A phenylalanine sits among the alanines, leucines and tyrosines of a largely helical patch on a bacterial HEPN domain-containing protein, the target of this nanobody design.

Target sequence: MLGVKGYSSDYIAACRARIEAGLAAYHAAVDTTQPAAKAFETSYFNAMVLLLDYAFVHRLRTVEGKDGNALNEVRVICQSLLEHGGVMTADKAIKLVPEKSVLKYAYGSEIQVSEADFGLIRDAFFAEIERKFSSGD

Starting nanobody: EVQLVESGGGLVQPGRSLTLSCAASGFTIRLDLMGWYRQAPGKQRELVAAIILQYTLSADSVKGRFTISRDNAKNSIYLQMNSLRPEDTALYYCARIGEGAGGDANVWGQGTQVTVSS

Predicted complex (target, then binder):
């Protein structure tokens, strides 16, 4: 099975809409005045990054690149969540430097995506998808 | 059409266990944010537990006692409720979170009643 070289504009828009619906669901479900809301926030938004990656999981690695861009950052975060117990862990094939990344999560730290952090990485991720994968249908 | 059907509610004594089930049809739950809510008389509906991919979470009020799980082959989610207390008495709803229509944030099941009483 070969990777995908491009995504249609309709597909990208549908993914954006699903992500926005997830934000709306979070706000409908969570009483932010309660102390437990913070623990729920990071679990929820860690999961939202997993969803973001999964929507584009077949993106061809040679088109994505390995220079530490936002697509790489999401990939490394998701590998860390799924394979390394949520501890930010380097991928040997990817040149992701935390100080130059979108979220600046240090290697060895526990990944705790806030709603604000999710907004930043979502925007950077979609910008990179549109730049590299929007060849259309 | 999308449907969620809960089952497994009932009357139980304090300290006992109960397992709720929710079967989904009309969509595949594997990638969706799914959850259990409950509504006690006179209270607002509250999120009890949620699951997305490998990630689960539980409200503080049930942490350590309730566990959500998913079986992708059966297109179902479950809520294992242990050490039940009278304050867990509520109508329990399965939800597909973030996919509602007509002003709703969620797609809801009809609910299954759990009553914890001596």
């Amino acid at each position: 099975m070969l990777g995908v070289k491009g995504y249609s504009s309709d597909y990208i828009a549908a993914c954006r809409a699903r992500i926005e619906a997830g934000l709306a669901a979070y706000h409908a479900a969570v009483d932010t005045t309660q102390p437990a809301a913070k623990a729920f926030e990071t679990s929820y938004f860690n999961a939202m990054v997993l969803l973001l990656d999964y929507a584009f999981v077949h993106r061809l690695r040679t088109v994505e690149g390995k220079d530490g861009n936002a697509l790489n950052e999401v990939r490394v975060i998701c590998q860390s969540l799924l394979e390394h117990g949520g501890v930010m862990t380097a991928d040997k094939a990817i040149k992701l430097v935390p100080e130059k990344s979108v979220l600046k999560y240090a290697y060895g730290s526990e990944i705790q995506v806030s709603e604000a952090d999710f907004g930043l990485i979502r925007d950077a991720f979609f910008a990179e998808i549109e730049r590299k994968f929007s060849s259309g249908d | 059409e999308v449907q969620l059907v809960e089952s497994g509610g009932g009357l139980v004594q304090p300290g006992r266990s109960l397992t709720l089930s929710c079967a989904a049809s009309g969509f595949t739950i594997r990638l969706d944010l799914m959850g259990w809510y409950r509504q006690a008389p006179g209270k607002q509906r509250e999120l009890v537990a949620a699951i997305i991919l490998q990630y689960t979470l539980s409200a503080d009020s049930v942490k350590g006692r309730f566990t959500i799980s998913r079986d992708n082959a059966k297109n179902s989610i479950y809520l294992q409720m242990n050490s039940l207390r009278p304050e867990d008495t509520a109508l329990y709803y399965c939800a597909r979170i973030g996919e509602g229509a007509g002003g709703d944030a969620n797609v809801w099941g009809q609910g299954t009643q759990v009553t914890v009483s001596s």

All structures were computed, and each mutation's effect was deduced from how a model rated the predicted interface, without any measurement. Numbering runs sequentially along each chain rather than following an antibody scheme. All mutations were in the binder.

## Step 1: L31V/L33Y

In CDR1, L31, which lay against target Y54, became valine, and L33, against target Y44, became tyrosine. The pair was predicted to be highly damaging and was dropped. The model could no longer place the binder reliably. Lost reach at 31 or a poorly accommodated tyrosine at 33 could have been responsible.

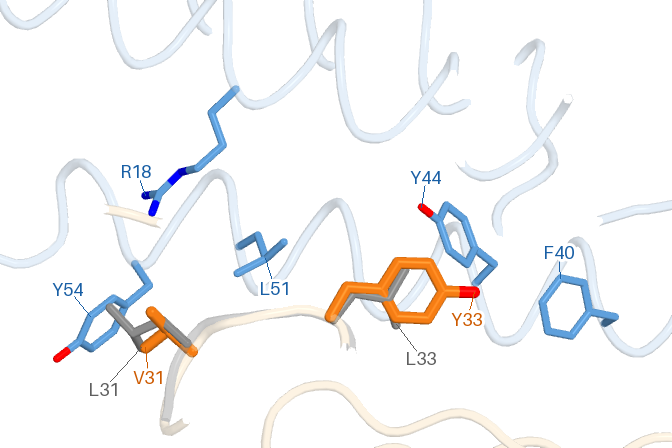
L31V/L33Y laid onto the earlier pose near target Y44 and Y54, with old side chains gray, new ones orange and target residues blue. Each close-up shows one of several predicted models, with close polar atoms joined by dashes; a bond that most other predictions lack is treated as absent in the text.

## Step 2: Y55W

Tryptophan replaced Y55 of CDR2, which touched target N46 and L50. By the model, this variant was far less likely to bind, so the starting design stood. No dependable pose emerged, perhaps because the double ring was too bulky for this stretch of helix.

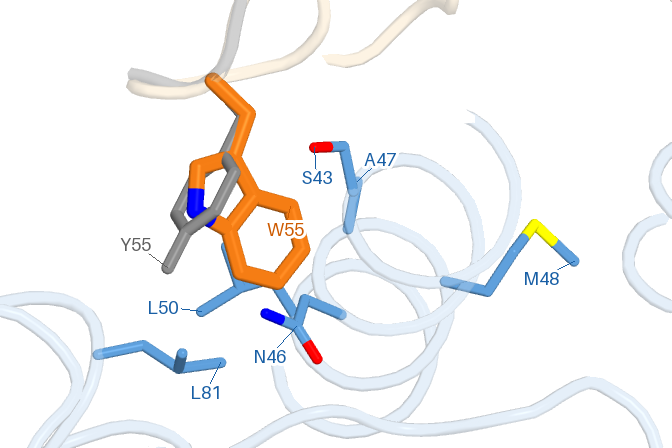
Y55W laid onto the earlier pose, beside target N46 and L50.

## Step 3: L57Y

L57 of CDR2, resting on target F40 and S43, became tyrosine. The result was expected to be a much stronger binder and became the best design so far. Y57 lay against target A36 and F40, and the pose shifted: binder L31 gained target L51, binder L33 gained target A25 and binder I52 gained target Y44, while framework Y37 left target A29. The ring probably suited target F40 and helped seat both loops more fully.

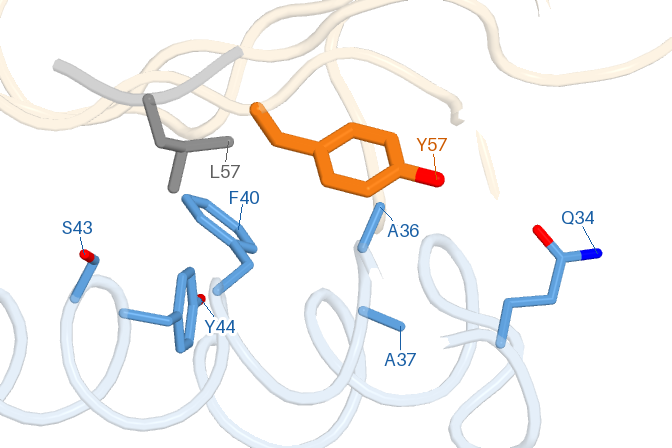
L57Y with target A36, F40 and S43.

## Step 4: L33F/A101P

L33, now touching target A25 and Y44, became phenylalanine, and A101 of CDR3, which had no lasting contact, became proline. Together they were predicted to be strongly advantageous, and both joined Y57 in the best design so far. F33 kept the leucine's partners and added target A29 and F40, while framework D60 gained target P35. P101 still had no regular partner. Broader nonpolar coverage by the ring seemed the likelier cause, although proline may have helped by stiffening CDR3.

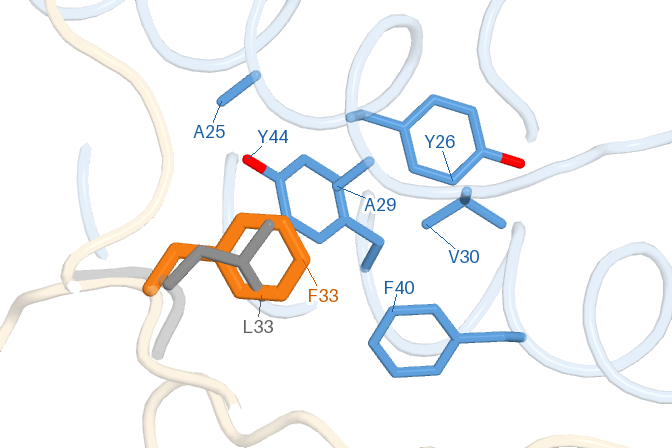
L33F with target A25, A29, F40 and Y44.

## Step 5: Y57I/E99L

Isoleucine replaced Y57, which sat on target A36 and F40, and leucine replaced E99 of CDR3, which grazed target A21. The model made binding far less likely than for the best design so far, and the pair was discarded. The binder's placement became uncertain. Losing the ring at 57 was a plausible cause, though the two mutations were not separated.

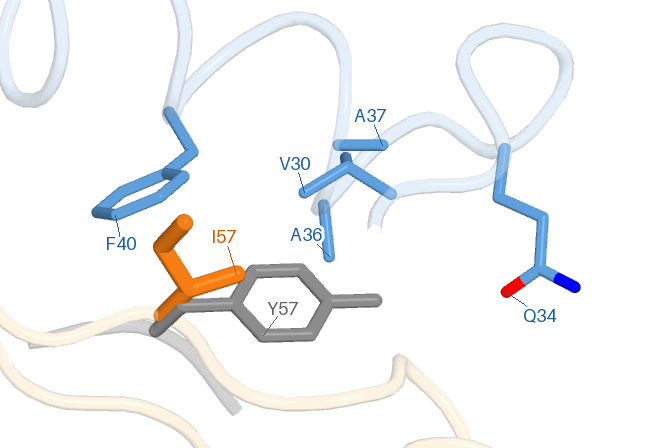
Y57I laid onto the earlier pose, near target A36 and F40.

## Step 6: G98Y

G98 of CDR3, only just in reach of target A25, became tyrosine. A much weaker binder was expected, and glycine stayed. No convincing complex was predicted. There may have been no room for a ring, or the loop may have needed glycine's backbone freedom.

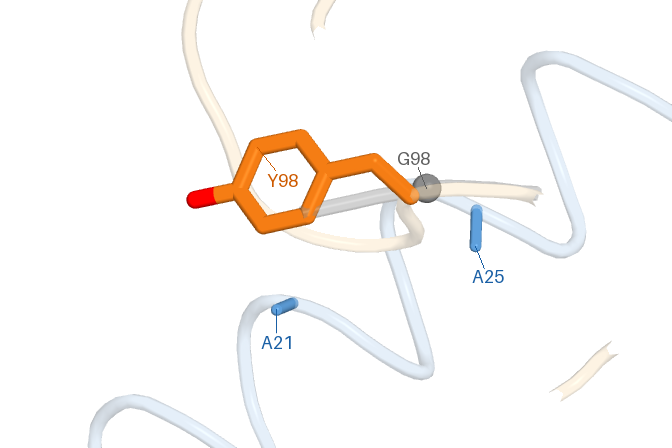
G98Y laid onto the earlier pose, near target A21 and A25.

## Step 7: Y57L

Y57, against target A36 and F40, was returned to leucine. This was predicted to be very damaging, so tyrosine was retained. Leucine reached the same partners, but binder D60 lost target P35 and A36. The tyrosine therefore seemed to help hold the neighboring framework against the target.

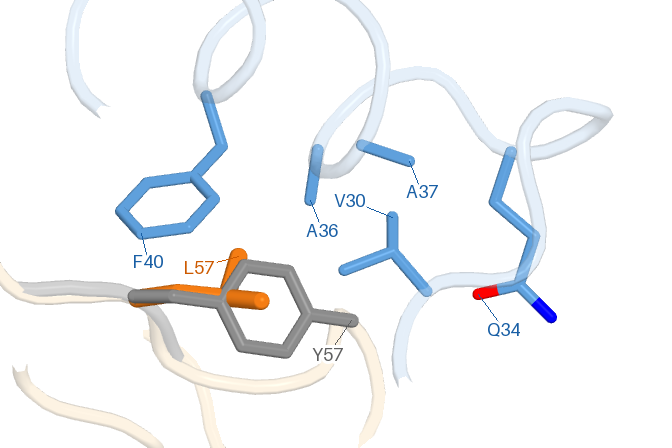
Y57L with target A36 and F40.

## Step 8: I52L/Y55N

In CDR2, I52, which met target Y44, A47 and L51, became leucine, and Y55, by now along target S43, N46 and A47, became asparagine. The variant was much less likely to bind, by the model, and was set aside. It had no trustworthy pose. Altered branching at 52 or the missing ring at 55 could each have loosened the fit to the helix.

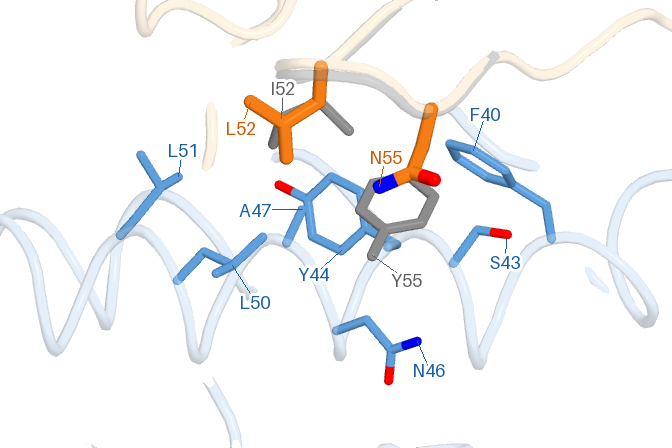
I52L/Y55N laid onto the earlier pose, with target S43, Y44, N46, A47 and L51.

## Step 9: I97W/E99V

In CDR3, tryptophan replaced I97, which touched target A29, and valine replaced E99, at the fringe of target A21. This design was expected to be a weaker binder and was not kept. W97 covered target A25 as well as A29, and V99 reached target R18. The added contacts did not explain the decline, though removing a negative charge near that arginine might have cost something.

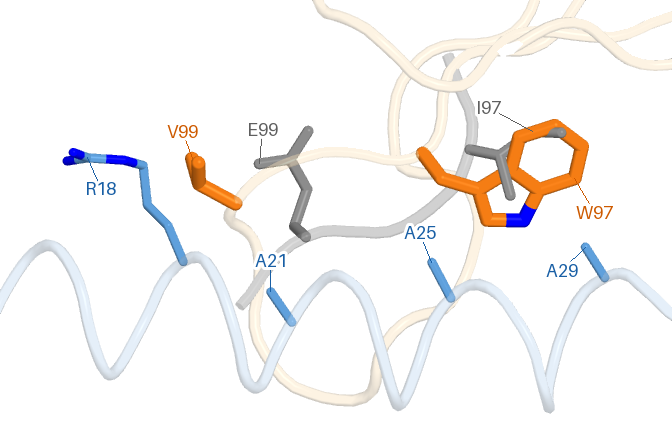
I97W/E99V with target R18, A21, A25 and A29.

## Step 10: Y55S

Serine took the place of Y55, which lay along target S43, N46 and A47. The predicted damage was large, and tyrosine remained. The model failed to settle on a pose. As tryptophan had also fared badly, the position appeared to need a side chain of about tyrosine's size and shape.

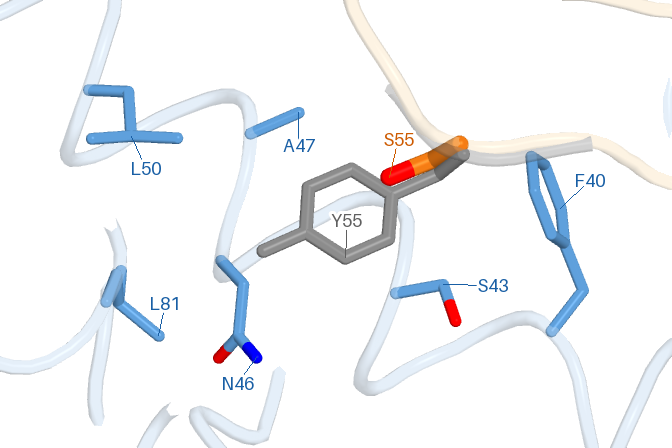
Y55S laid onto the earlier pose, with target S43, N46 and A47.

## Step 11: Y57R

Y57 was changed to arginine at its contact with target A36 and F40. Binding became far less likely, by the model, and the mutation was rejected. No reliable arrangement was found. A flexible, charged chain was probably a poor substitute for a ring on these nonpolar residues.

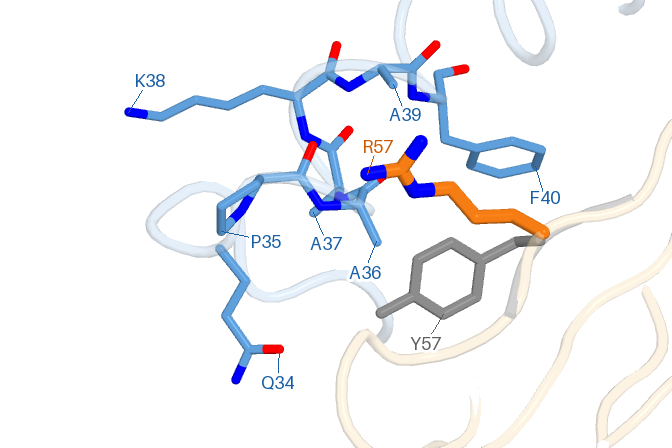
Y57R laid onto the earlier pose, near target A36, K38 and F40.

## Step 12: T56V

T56 of CDR2, which brushed target F40, became the similarly shaped valine. The swap was predicted to be tolerated, with no clear gain, so threonine stayed. Valine made the same marginal contact, suggesting that the hydroxyl contributed little.

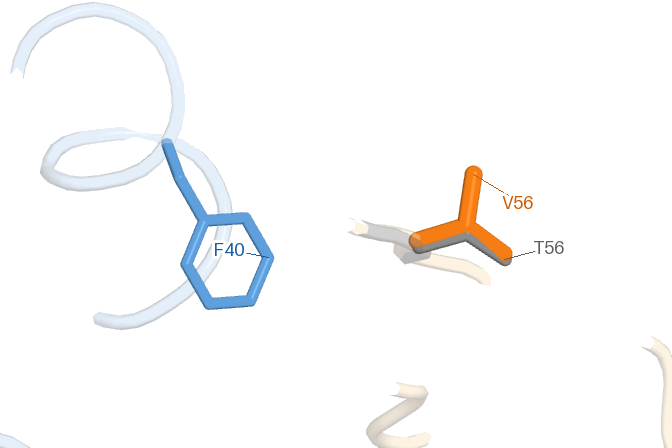
T56V beside target F40.

## Step 13: T56S

The same threonine, on the edge of target F40, was trimmed to serine. This variant was about as likely to bind, by the model, as the best design so far, which it did not replace. S56 still skimmed target F40, and binder E99 picked up target A24. The methyl group seemed dispensable too.

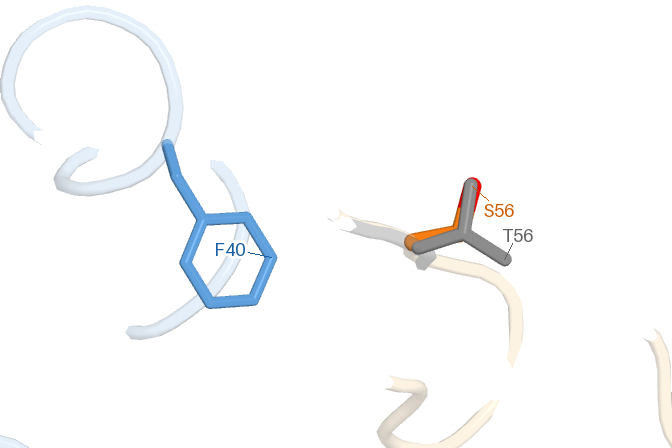
T56S beside target F40.

## Step 14: L31Y

L31, seated on target L51 and Y54, became tyrosine. The expectation was a far weaker binder, and leucine was kept. The pose moved, leaving Y31 without a consistent contact. Binder R30 lost its hydrogen bond to target Y54, and binder D60 lost both target P35 and its hydrogen bond to the backbone of target A36. The ring probably could not fit the leucine's place and displaced the binder.

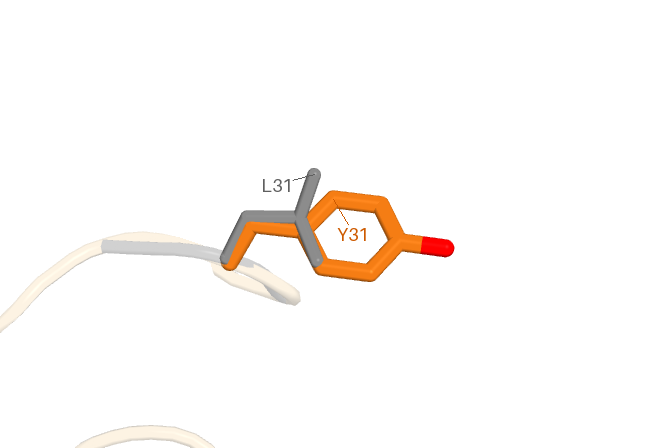
L31Y, with the old binder laid onto the new pose and no target residue close enough to draw.

## Step 15: F33L/A105N

F33, spanning target A25, A29, F40 and Y44, went back to leucine, while A105 of CDR3, with no stable contact, became asparagine. The combination was predicted to be severely damaging and was dropped. L33 held only target A25 and Y44, binder D60 lost target P35, and N105 found no partner. This mirrored step 4 and pointed to the ring, without excluding an effect at 105.

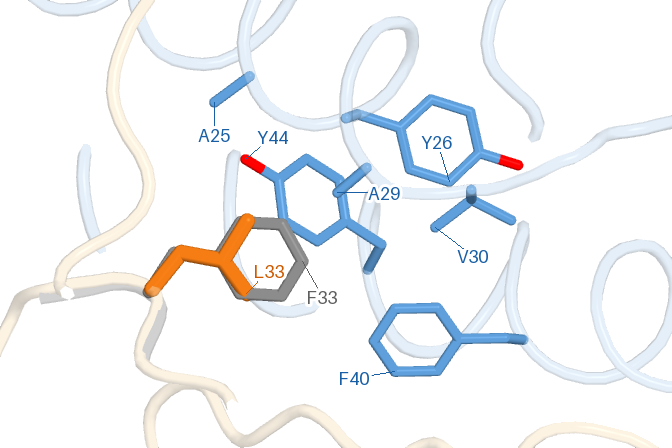
F33L with target A25, A29, F40 and Y44.

## Step 16: F33L/G98I

Leucine again replaced F33 on that patch, and isoleucine replaced G98, which lightly touched target A25. By the model, the variant was much less likely to bind, and neither mutation was kept. L33 retained only target Y44, while I98 merely grazed target A21 and A25. The lost ring was again a likely cause, possibly compounded by bulk at 98.

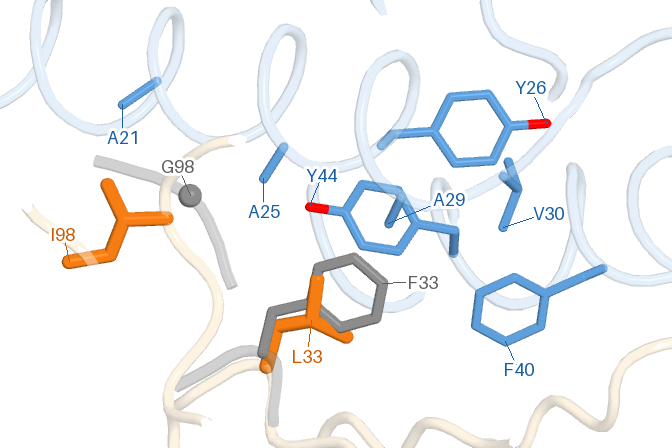
F33L/G98I with target A21, A25, F40 and Y44.

## Step 17: T56L

T56, in glancing contact with target F40, became leucine. This was expected to give a much weaker binder and was discarded. The model could not position it with confidence. Since valine and serine were tolerated, the longer side chain may have crowded the loop between binder Y55 and Y57.

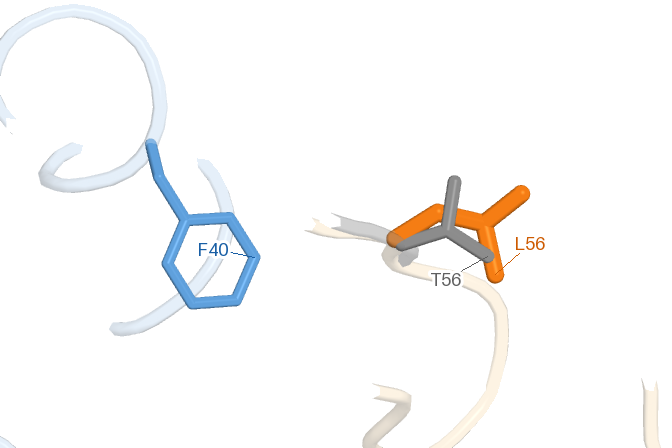
T56L laid onto the earlier pose, beside target F40.

## Step 18: G100L

Leucine replaced G100 of CDR3, which had no persistent target contact. The mutation was predicted to be tolerated but brought no clear benefit and was not adopted. L100 did not engage the target either, and probably faced solvent.

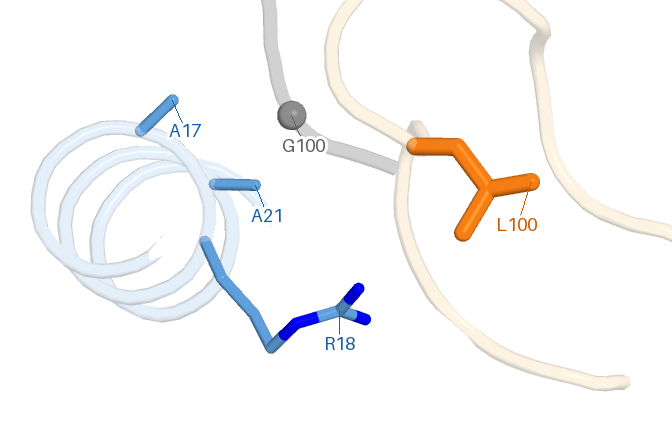
G100L with target A17, R18 and A21.

## The final design and the target's preferences

The best design overall came from step 4 and carried L33F/L57Y/A101P. It had a confidently modelled interface and was expected to be a much stronger binder than the start.

Final nanobody: EVQLVESGGGLVQPGRSLTLSCAASGFTIRLDFMGWYRQAPGKQRELVAAIILQYTYSADSVKGRFTISRDNAKNSIYLQMNSLRPEDTALYYCARIGEGPGGDANVWGQGTQVTVSS

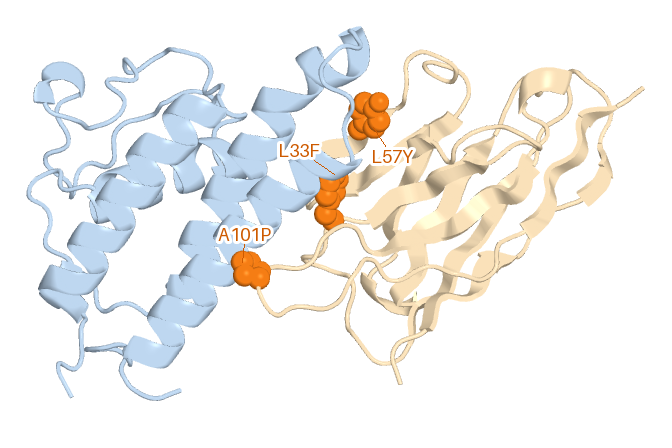
The whole final complex, with the target pale blue, the binder pale orange and side chains that differ from the start as orange spheres.

The predictions favored a mostly nonpolar interface carried by CDR1 and CDR2, with two aromatic rings meeting target F40. Tyrosine at binder position 57 had the most direct support, from single mutations in both directions. Phenylalanine at 33, which also covered target A25, A29 and Y44, was consistently preferred to leucine, though always tested alongside another mutation.

Around these, the model favored keeping binder L31 on target L51 and Y54, and binder Y55 along target S43, N46 and A47. The binder's aliphatic I52 and L53 covered the helix around target A47 and L51, and its L47 and I97 met target A29. Hydrogen bonds flanked this core, from binder R30 to target Y54 and from binder D60 to the backbone of target A36.

The predictions argued against leucine or arginine at 57, tryptophan or serine at 55, and tyrosine at 31 or 98. Position 56 accepted small side chains but not leucine. Adding large hydrophobic residues to CDR3 gave no predicted gain in any variant tried, even where it created new contacts.